The antibody Fv described here covered a mostly helical surface of a DUF4404 family protein, where a charged patch lay beside a stretch of small and nonpolar side chains. All structures and outcomes were computational predictions, and none was tested experimentally.

Target sequence: MVENFNFHGQTTFINRPVDTVIQDFQNTHSALAGQEHLAELLRLVLSSADLPDEDKEEAANVIQGVAVDLDRAEPDQAAAKTKLEMLRTGLAQAADIAGPASTILASILGALGA

Starting Fv: VH: DVQLQESGPGLVKPSQSLSLTCSVTGYSFTTYLFDNWIRQFPGNKLEWMGYIDDRGTTIYNPSLKNRVSITRDTSKNQFFLKLNSVTAEDTARYYCTRTIGDFDYWGQGTLVTVSA VL: DIVMTQSQKFMSTSVGDRVSITCKASQNILSLLAWYQQKPGQSPKLLIYSASSRQTGVPDRFTGSGSGTDFTLTINNMKSEDLADYFCQQDYSFHRTFGAGTKLELK

Backbone model:
């Protein structure tokens, strides 16, 4: 049987309580410098009224991917920056969170550009 | 290590335009940054005027939107403020700032007086 | 606009005191709040970002707390070099706004 490839069908964020998702994220990446910014962004995404559930799930997976890229023994900053730029573009469309998302993303991206 | 310095006329007549230059020196990244103008009135009130980001996107204080423009010359590592149709209420100390990540760099500020 | 209110314009204090400066936002701004110190004749200096994170070089006697709408900057063991104006600023909206400031003075 050929499985339909589902990029994130094994993990879902939108069917779990937001506080639980954030706690798990913070526990998983407790040693990562700057993970608090990613956790705040994840909470903002999952709590948005303007993002459809499919977009919340995709953005949450991209945020998790950033954390994974940066939490490697040899951080993959190029991959993380690509994902953060996708978020910067995509989250600008969510009117309720565009402002604060822009602030958080600028903090993360500026730190990596440094 | 990043240093910012404002320059421009200290005295501007009413109804004219105020033009300031911010010169940036020292090591600085050119990506993922925000270049701001902030002014401080007599009595110490601070007002953010706007920024230009690394992509060239400008955002302005709505109360100043029709009078303010911010531009950049990356070849000279400078950014600029133009404020049109000034009145005495525009008398303030004008600061340029650069934000990179969690770091925030300020110039010394330059006093601009609007007087006949 | 998001209005930032610092209810105390002036605070009298003494060296060694614990001082708390408050800031209230007109709406929930999460933890997207900064505290600035401005000494006479100087430009503002960032002390605290993201409500509670100290900027590099800021002594640990400065602490920030709060989230949502109510925020506090606390100075433990006040020193004479801490006499300054203190401003809060929200980074929640594109249109950044500042509180009116709180000036610390000696009794």
């Amino acid at each position: 049987m050929v499985e339909n490839f589902n990029f994130h069908g094994q993990t879902t964020f939108i069917n779990r309580p937001v506080d639980t998702v954030i706690q798990d994220f913070q526990n998983t990446h407790s040693a990562l410098a700057g993970q608090e910014h990613l956790a705040e962004l994840l909470r903002l995404v999952l709590s948005s009224a303007d993002l459809p559930d499919e977009d919340k799930e995709e953005a949450a997976n991209v945020i998790q991917g950033v954390a994974v890229d940066l939490d490697r023994a040899e951080p993959d900053q190029a991959a993380a920056k690509t994902k953060l730029e996708m978020l910067r573009t995509g989250l600008a469309q969510a009117a309720d969170i565009a402002g604060p998302a822009s602030t958080i993303l600028a903090s993360i991206l500026g730190a990596l550009g440094a | 290590d990043v240093q910012l310095q404002e320059s421009g006329p200290g005295l501007v007549k009413p109804s004219q335009s105020l033009s300031l230059t911010c010169s940036v020196t020292g090591y600085s990244f050119t990506t993922y940054l925000f270049d701001n103008w902030i002014r401080q009135f007599p009595g110490n009130k601070l007002e953010w005027m706007g920024y230009i980001d690394d992509r060239g996107t400008t955002i302005y204080n709505p109360s100043l939107k029709n009078r303010v423009s911010i531009t950049r010359d990356t070849s000279k590592n400078q950014f600029f403020l133009k404020l049109n149709s000034v009145t005495a209420e525009d008398t303030a100390r004008y600061y340029c700032t650069r934000t990179i990540g969690d770091f925030d760099y300020w110039g010394q500020g330059t006093l601009v007086t609007v007087s006949a | 606009d998001i209005v930032m209110t610092q209810s105390q314009k002036f605070m009298s204090t003494s060296v060694g005191d614990r001082v708390s400066i408050t800031c209230k936002a007109s709406q929930n701004i999460l933890s997207l709040l900064a505290w600035y110190q401005q000494k006479p004749g100087q430009s503002p200096k960032l002390l605290i970002y993201s409500a509670s994170s100290r900027q590099t070089g800021v002594p640990d006697r400065f602490t920030g707390s709060g989230s949502g709408t109510d925020f506090t900057l606390t100075i433990n063991n006040m020193k004479s070099e801490d006499l300054a104006d203190y401003f809060c600023q929200q980074d929640y909206s594109f249109h950044r706004t500042f509180g009116a400031g709180t000036k610390l003075e000696l009794k």

The prefixes H: and L: mark the binder's heavy and light chains, and unprefixed residues belong to the target. Numbering is sequential along each chain and follows no antibody scheme.

In the starting model, H:Asp53 and H:Asp54 formed salt bridges with Arg88, and H:Asp102 hydrogen-bonded to Ser107. CDR-H1 covered Ala106 and Leu109, while the light chain lay around Pro100. Each candidate was built on and compared with the incumbent, the best design up to that point.

## Candidate 1

H:p.Phe34Pro replaced a CDR-H1 ring that rested on Ala106. The change was predicted to impair binding severely and was discarded. No reliable complex was obtained. Proline may have both uncovered the alanine and distorted the loop backbone.

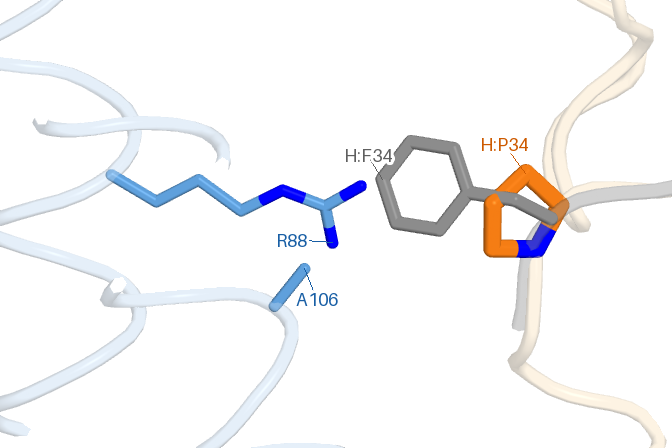
H:p.Phe34Pro is overlaid on the incumbent's pose near Arg88 and Ala106, with the old side chain gray, the new one orange and target residues blue. Here and below, any dashes link polar atoms that lie close in one sampled model; the text follows the consensus of the predictions, so the two can differ.

## Candidate 2

In CDR-L1, L:p.Leu30Gln altered a leucine that grazed Glu40 and Leu44. It was expected to hurt greatly and was not kept. The Fv could no longer be placed with confidence, suggesting that even this marginal contact called for a nonpolar side chain.

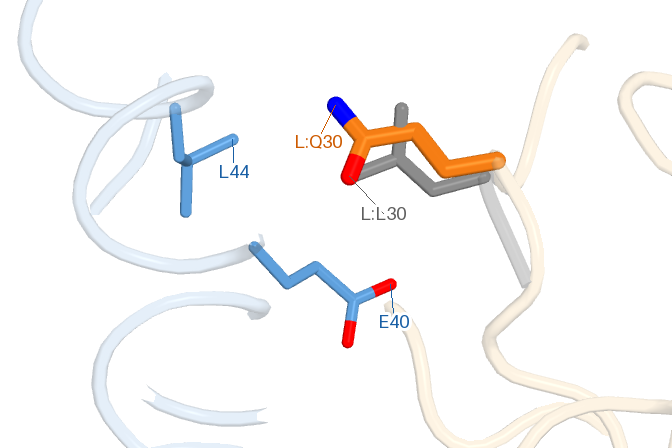
L:p.Leu30Gln is superimposed on the incumbent's pose beside Glu40 and Leu44.

## Candidate 3

L:p.Ser50Gln lengthened a CDR-L2 residue in faint contact with His37. Binding was predicted to be strongly impaired, and the starting design remained the incumbent. The pose became uncertain; there may have been too little room for glutamine.

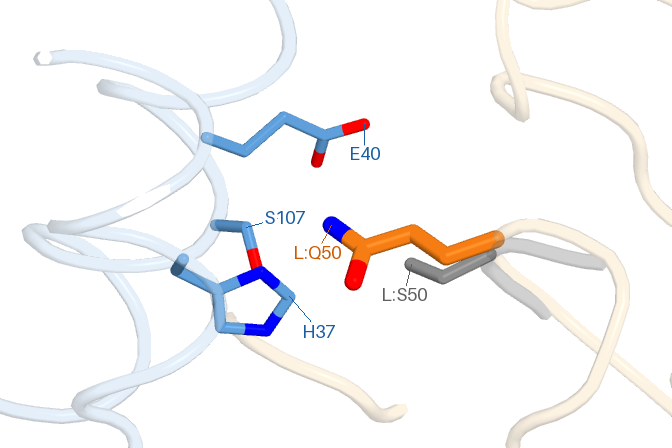
L:p.Ser50Gln is laid onto the incumbent's pose with His37, Glu40 and Ser107.

## Candidate 4

H:p.Tyr32Val removed a CDR-H1 tyrosine that hydrogen-bonded to Glu85 and lay against Leu109. This was predicted to improve binding, and the candidate became the incumbent. Valine gave up the hydrogen bond but nestled among Arg88, Ala106 and Leu109. A compact, branched side chain probably fitted there better than the long aromatic one.

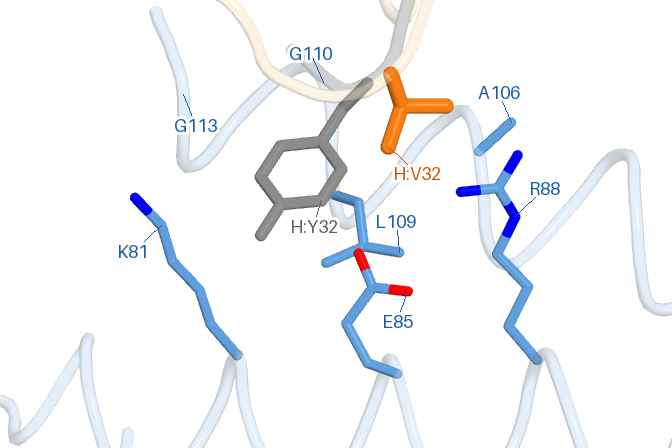
H:p.Tyr32Val is shown among target residues including Glu85, Arg88, Ala106 and Leu109.

## Candidate 5

L:p.Phe94Lys/L:p.His95Tyr changed neighbours in CDR-L3. The phenylalanine had covered Ala98, Gly99 and Ser102, whereas the histidine had no persistent target contact. The pair was expected to hurt and was dropped. Lysine only brushed Gly99, and tyrosine found no steady partner. A charge may have suited this uncharged patch poorly, although neither change was examined alone.

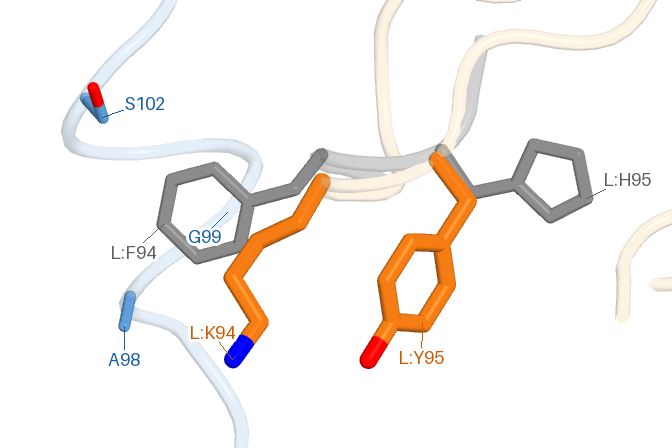
L:p.Phe94Lys/L:p.His95Tyr is shown with Ala98, Gly99 and Ser102.

## Candidate 6

L:p.Ser50Asn put a short amide in place of the serine that skimmed His37. It was predicted to impair binding heavily and was rejected. As with glutamine, no dependable pose emerged. Both results pointed to a need for a small residue, which the slight target contact did not itself explain.

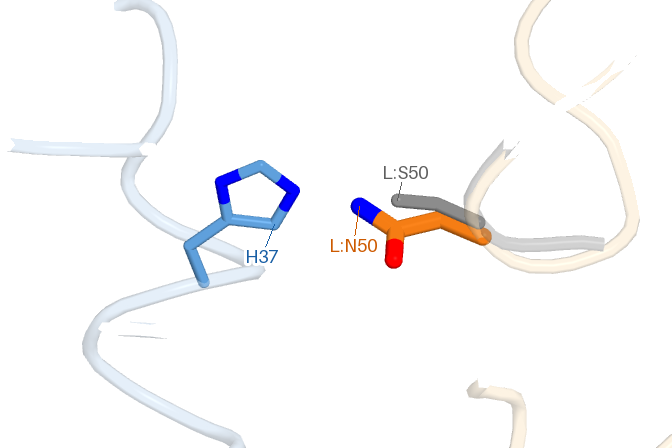
L:p.Ser50Asn is overlaid on the incumbent's pose next to His37.

## Candidate 7

H:p.Leu33Ser/L:p.Asp91Leu replaced a CDR-H1 leucine without stable target contact and a CDR-L3 aspartate with a backbone hydrogen bond to Thr103. The combination was expected to help, and both changes were carried forward. L:Leu91 kept the backbone bond, H:Ser33 remained uninvolved, and L:Arg96 gained a hydrogen bond to Thr103. Removing the acid might have freed that arginine, but the benefit could not be assigned to either change.

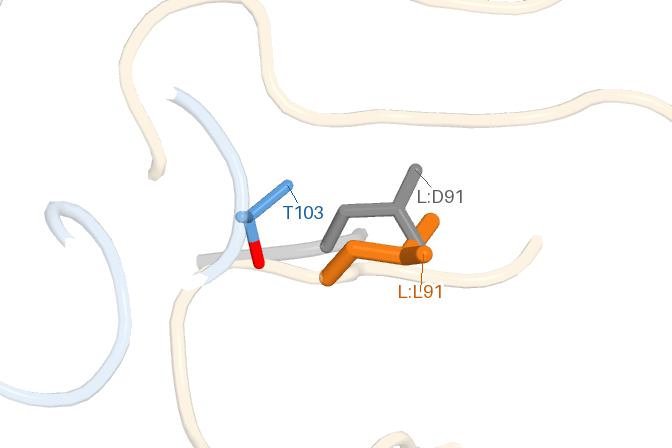
L:p.Asp91Leu is shown beside Thr103.

## Candidate 8

H:p.Tyr51Asn/H:p.Arg55Asn altered CDR-H2. In the incumbent, the tyrosine just reached Ser102, while the arginine formed a salt bridge with Glu85, hydrogen-bonded to Thr89 and lay against Arg88 despite their like charges. The changes were predicted to impair binding greatly and were discarded.

H:Asn51 made no lasting contact, and H:Asn55 only grazed Glu85 and Arg88. The salt bridge from H:Asp54 to Arg88 also disappeared. These polar losses apparently outweighed new packing of H:Val32 against Gly110 and L:Leu91 against Thr103.

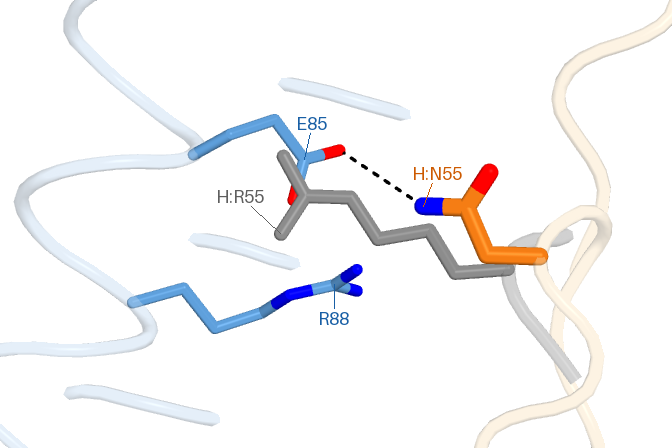
H:p.Arg55Asn is shown near Glu85 and Arg88, with the incumbent laid onto the candidate's pose.

## Candidate 9

L:p.Leu32Pro replaced a CDR-L1 leucine seated against Pro100, Thr103 and Ile104. It was expected to hurt severely, so leucine stayed. The complex could not be modelled reliably, plausibly because proline both shortened the hydrophobic side chain and constrained the loop.

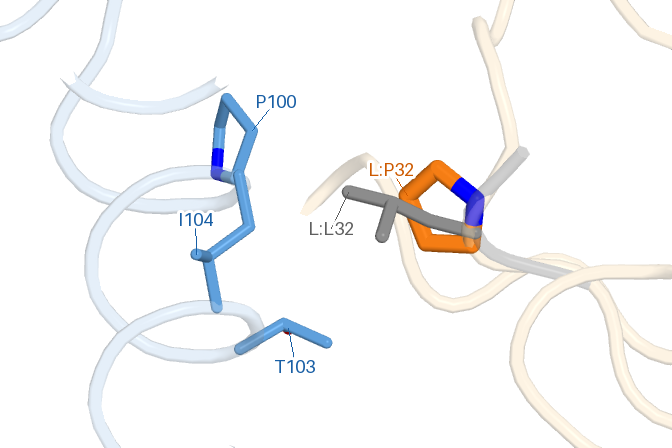
L:p.Leu32Pro is superimposed on the incumbent's pose with Pro100, Thr103 and Ile104.

## Candidate 10

H:p.Phe29Asp exchanged a CDR-H1 phenylalanine that, by this stage, only brushed Ala114. Predicted binding was essentially unchanged, and the incumbent was retained. Aspartate touched Ala114 just as lightly, suggesting that this contact with the end of the target chain contributed little.

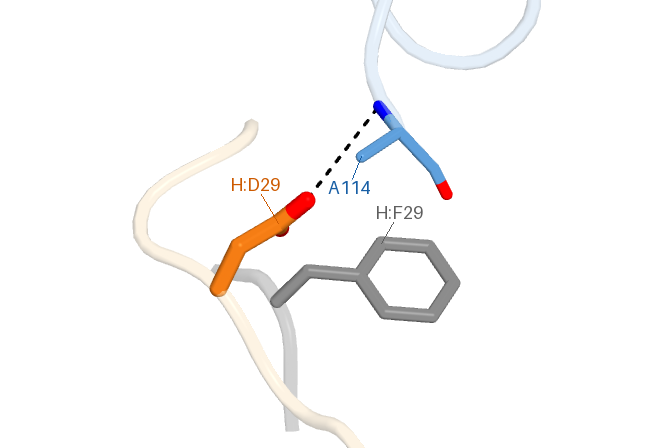
H:p.Phe29Asp is shown next to Ala114.

## Candidate 11

H:p.Phe29Asp/L:p.Leu30Ile combined the same change near Ala114 with replacement of a leucine that now sat against Glu40 and Leu44. The pair was expected neither to help nor to hurt appreciably and was not adopted. Aspartate had no consistent contact, while isoleucine lightly touched Glu40, Leu44 and Pro100. Isoleucine was probably tolerated because it preserved leucine's size and aliphatic character.

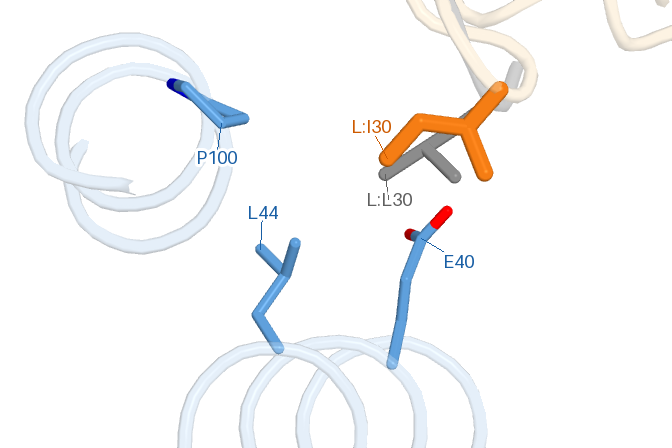
L:p.Leu30Ile is shown with Glu40, Leu44 and Pro100.

## Candidate 12

L:p.Ser31Tyr/L:p.Tyr92Lys changed a CDR-L1 serine that skimmed Glu40 and a CDR-L3 tyrosine that rested on Pro100. A large impairment of binding was predicted, and neither change was kept. No trustworthy pose was found. Aromatic rings pack well against proline, so losing L:Tyr92 was a plausible cause, as was the added bulk of L:Tyr31.

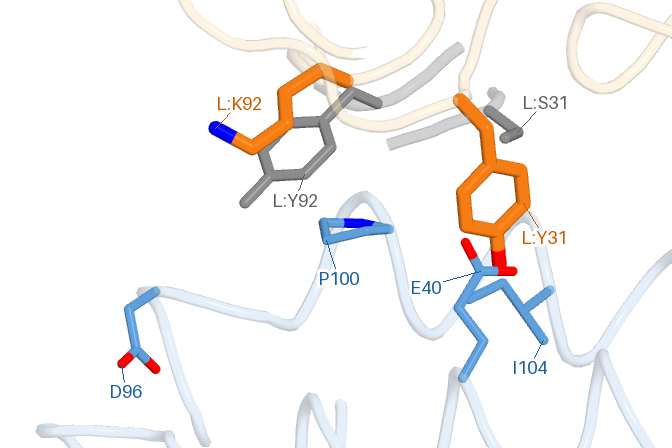
L:p.Ser31Tyr/L:p.Tyr92Lys is laid onto the incumbent's pose with Glu40, Asp96, Pro100 and Ile104.

## Candidate 13

H:p.Phe29Gly/H:p.Arg55Asn removed the ring near Ala114 and the arginine that engaged Glu85, Arg88 and Thr89. This was expected to hurt greatly, and the incumbent stood. The placement of the Fv became uncertain. Since H:Phe29 had tolerated aspartate, the arginine seemed the costlier loss, though glycine could also have loosened CDR-H1.

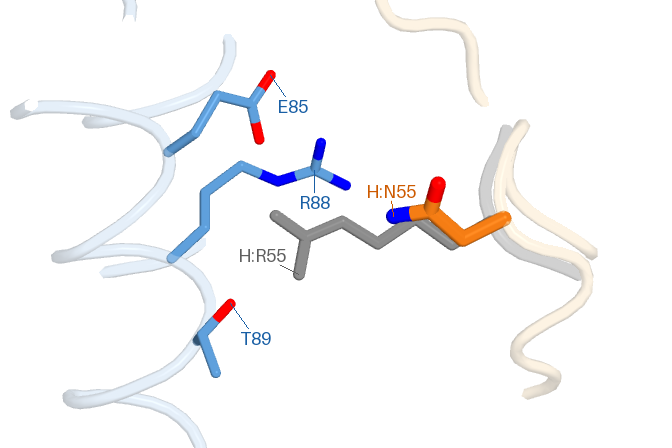
H:p.Arg55Asn is overlaid on the incumbent's pose near Glu85, Arg88 and Thr89.

## Candidate 14

L:p.Leu30Phe introduced a ring where leucine met Glu40 and Leu44. The change was predicted to impair binding and was set aside. Phenylalanine leaned on Arg43 and Leu44, and L:Leu32 lost its packing against Thr103. The larger residue may have shifted CDR-L1 on the target.

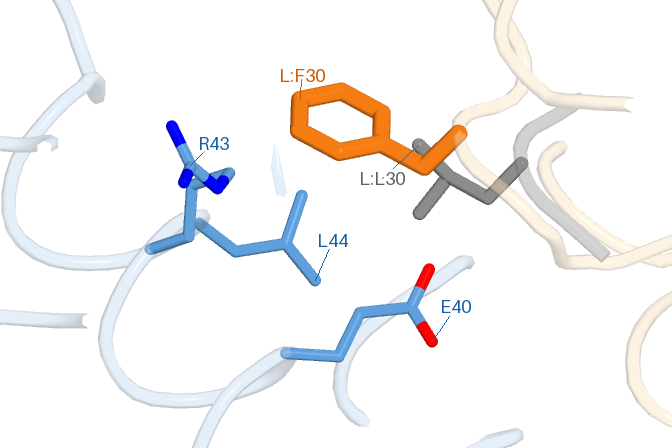
L:p.Leu30Phe is shown with Glu40, Arg43 and Leu44.

## Candidate 15

H:p.Phe29Leu/L:p.Tyr92Val substituted aliphatic residues for the rings that grazed Ala114 and covered Pro100, respectively. Together they were expected to hurt severely, and both were dropped. Modelling gave no credible arrangement of the complex. Loss of the ring on Pro100, shared with candidate 12, was the likelier reason but was never isolated.

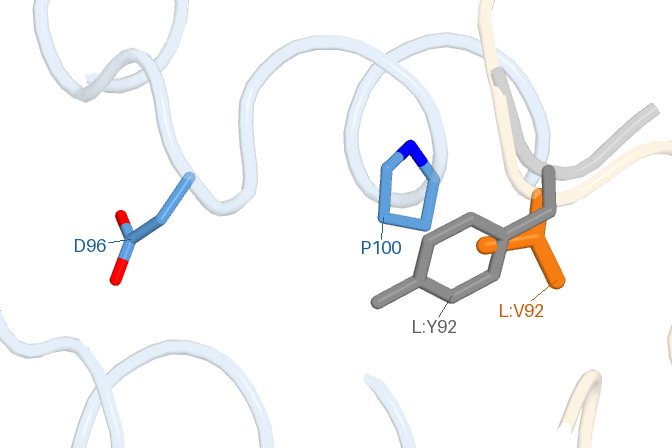
L:p.Tyr92Val is superimposed on the incumbent's pose beside Asp96 and Pro100.

## Candidate 16

L:p.Phe94Gln replaced the CDR-L3 ring lying across Ala98, Gly99 and Ser102. It was predicted to improve binding and entered the incumbent. Glutamine packed only against Gly99, and the hydrogen bond from L:Arg96 to Thr103 was lost, so the contacts did not account for the gain. A neutral polar residue may have suited this site better than a bulky ring or the lysine of candidate 5.

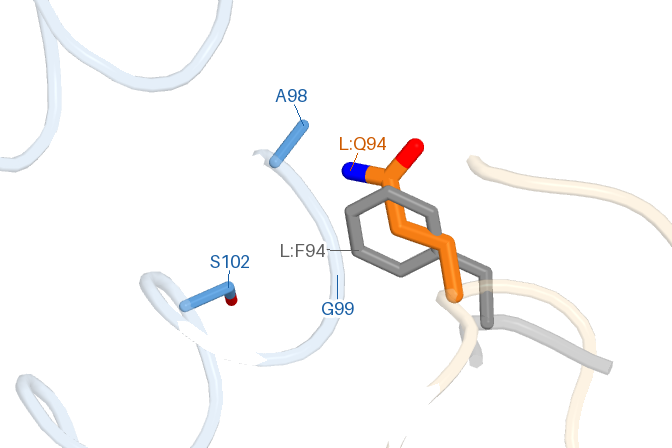
L:p.Phe94Gln is shown with Ala98, Gly99 and Ser102.

## Resulting design and target preferences

Candidate 16 was the best design overall. It carried H:p.Tyr32Val/H:p.Leu33Ser/L:p.Asp91Leu/L:p.Phe94Gln, had a confidently modelled interface and was predicted to bind far better than the starting Fv.

Final Fv: VH: DVQLQESGPGLVKPSQSLSLTCSVTGYSFTTVSFDNWIRQFPGNKLEWMGYIDDRGTTIYNPSLKNRVSITRDTSKNQFFLKLNSVTAEDTARYYCTRTIGDFDYWGQGTLVTVSA VL: DIVMTQSQKFMSTSVGDRVSITCKASQNILSLLAWYQQKPGQSPKLLIYSASSRQTGVPDRFTGSGSGTDFTLTINNMKSEDLADYFCQQLYSQHRTFGAGTKLELK

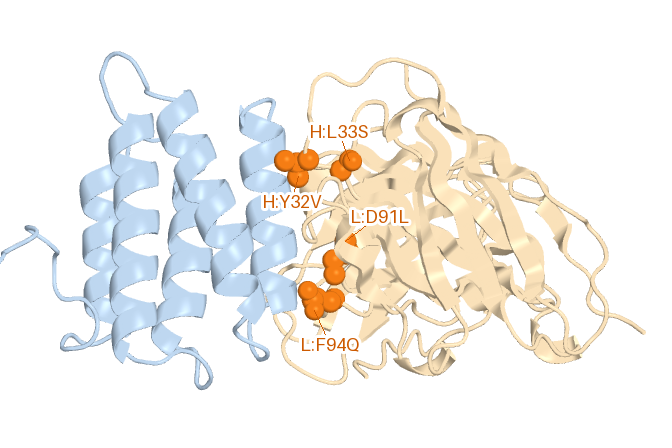
The whole final complex is shown with the target pale blue, the binder pale orange and side chains differing from the start as orange spheres.

At the charged patch, the predictions favored complementary charges: H:Asp53 and H:Asp54 facing Arg88, and the long H:Arg55 reaching Glu85 and Thr89. Beside it, they favored closely fitted nonpolar residues, with compact H:Val32 among Arg88, Ala106 and Leu109, H:Phe34 on Ala106, and L:Leu32 and aromatic L:Tyr92 around Pro100. Hydrogen bonds from H:Asp102 to Ser107 and through the backbone between L:Leu91 and Thr103 completed this core.

Toward the edges, the models preferred leucine or isoleucine at L:30, a small serine at L:50 and neutral glutamine at L:94, while H:29 tolerated aspartate. H:Ser33 and L:Leu91 were supported only as a pair. The predictions argued against proline at H:34 or L:32, amides at L:50, and glutamine or phenylalanine at L:30. On the weaker evidence of paired changes, they also disfavored lysine at L:94, shortening H:Arg55 and removing the ring of L:Tyr92.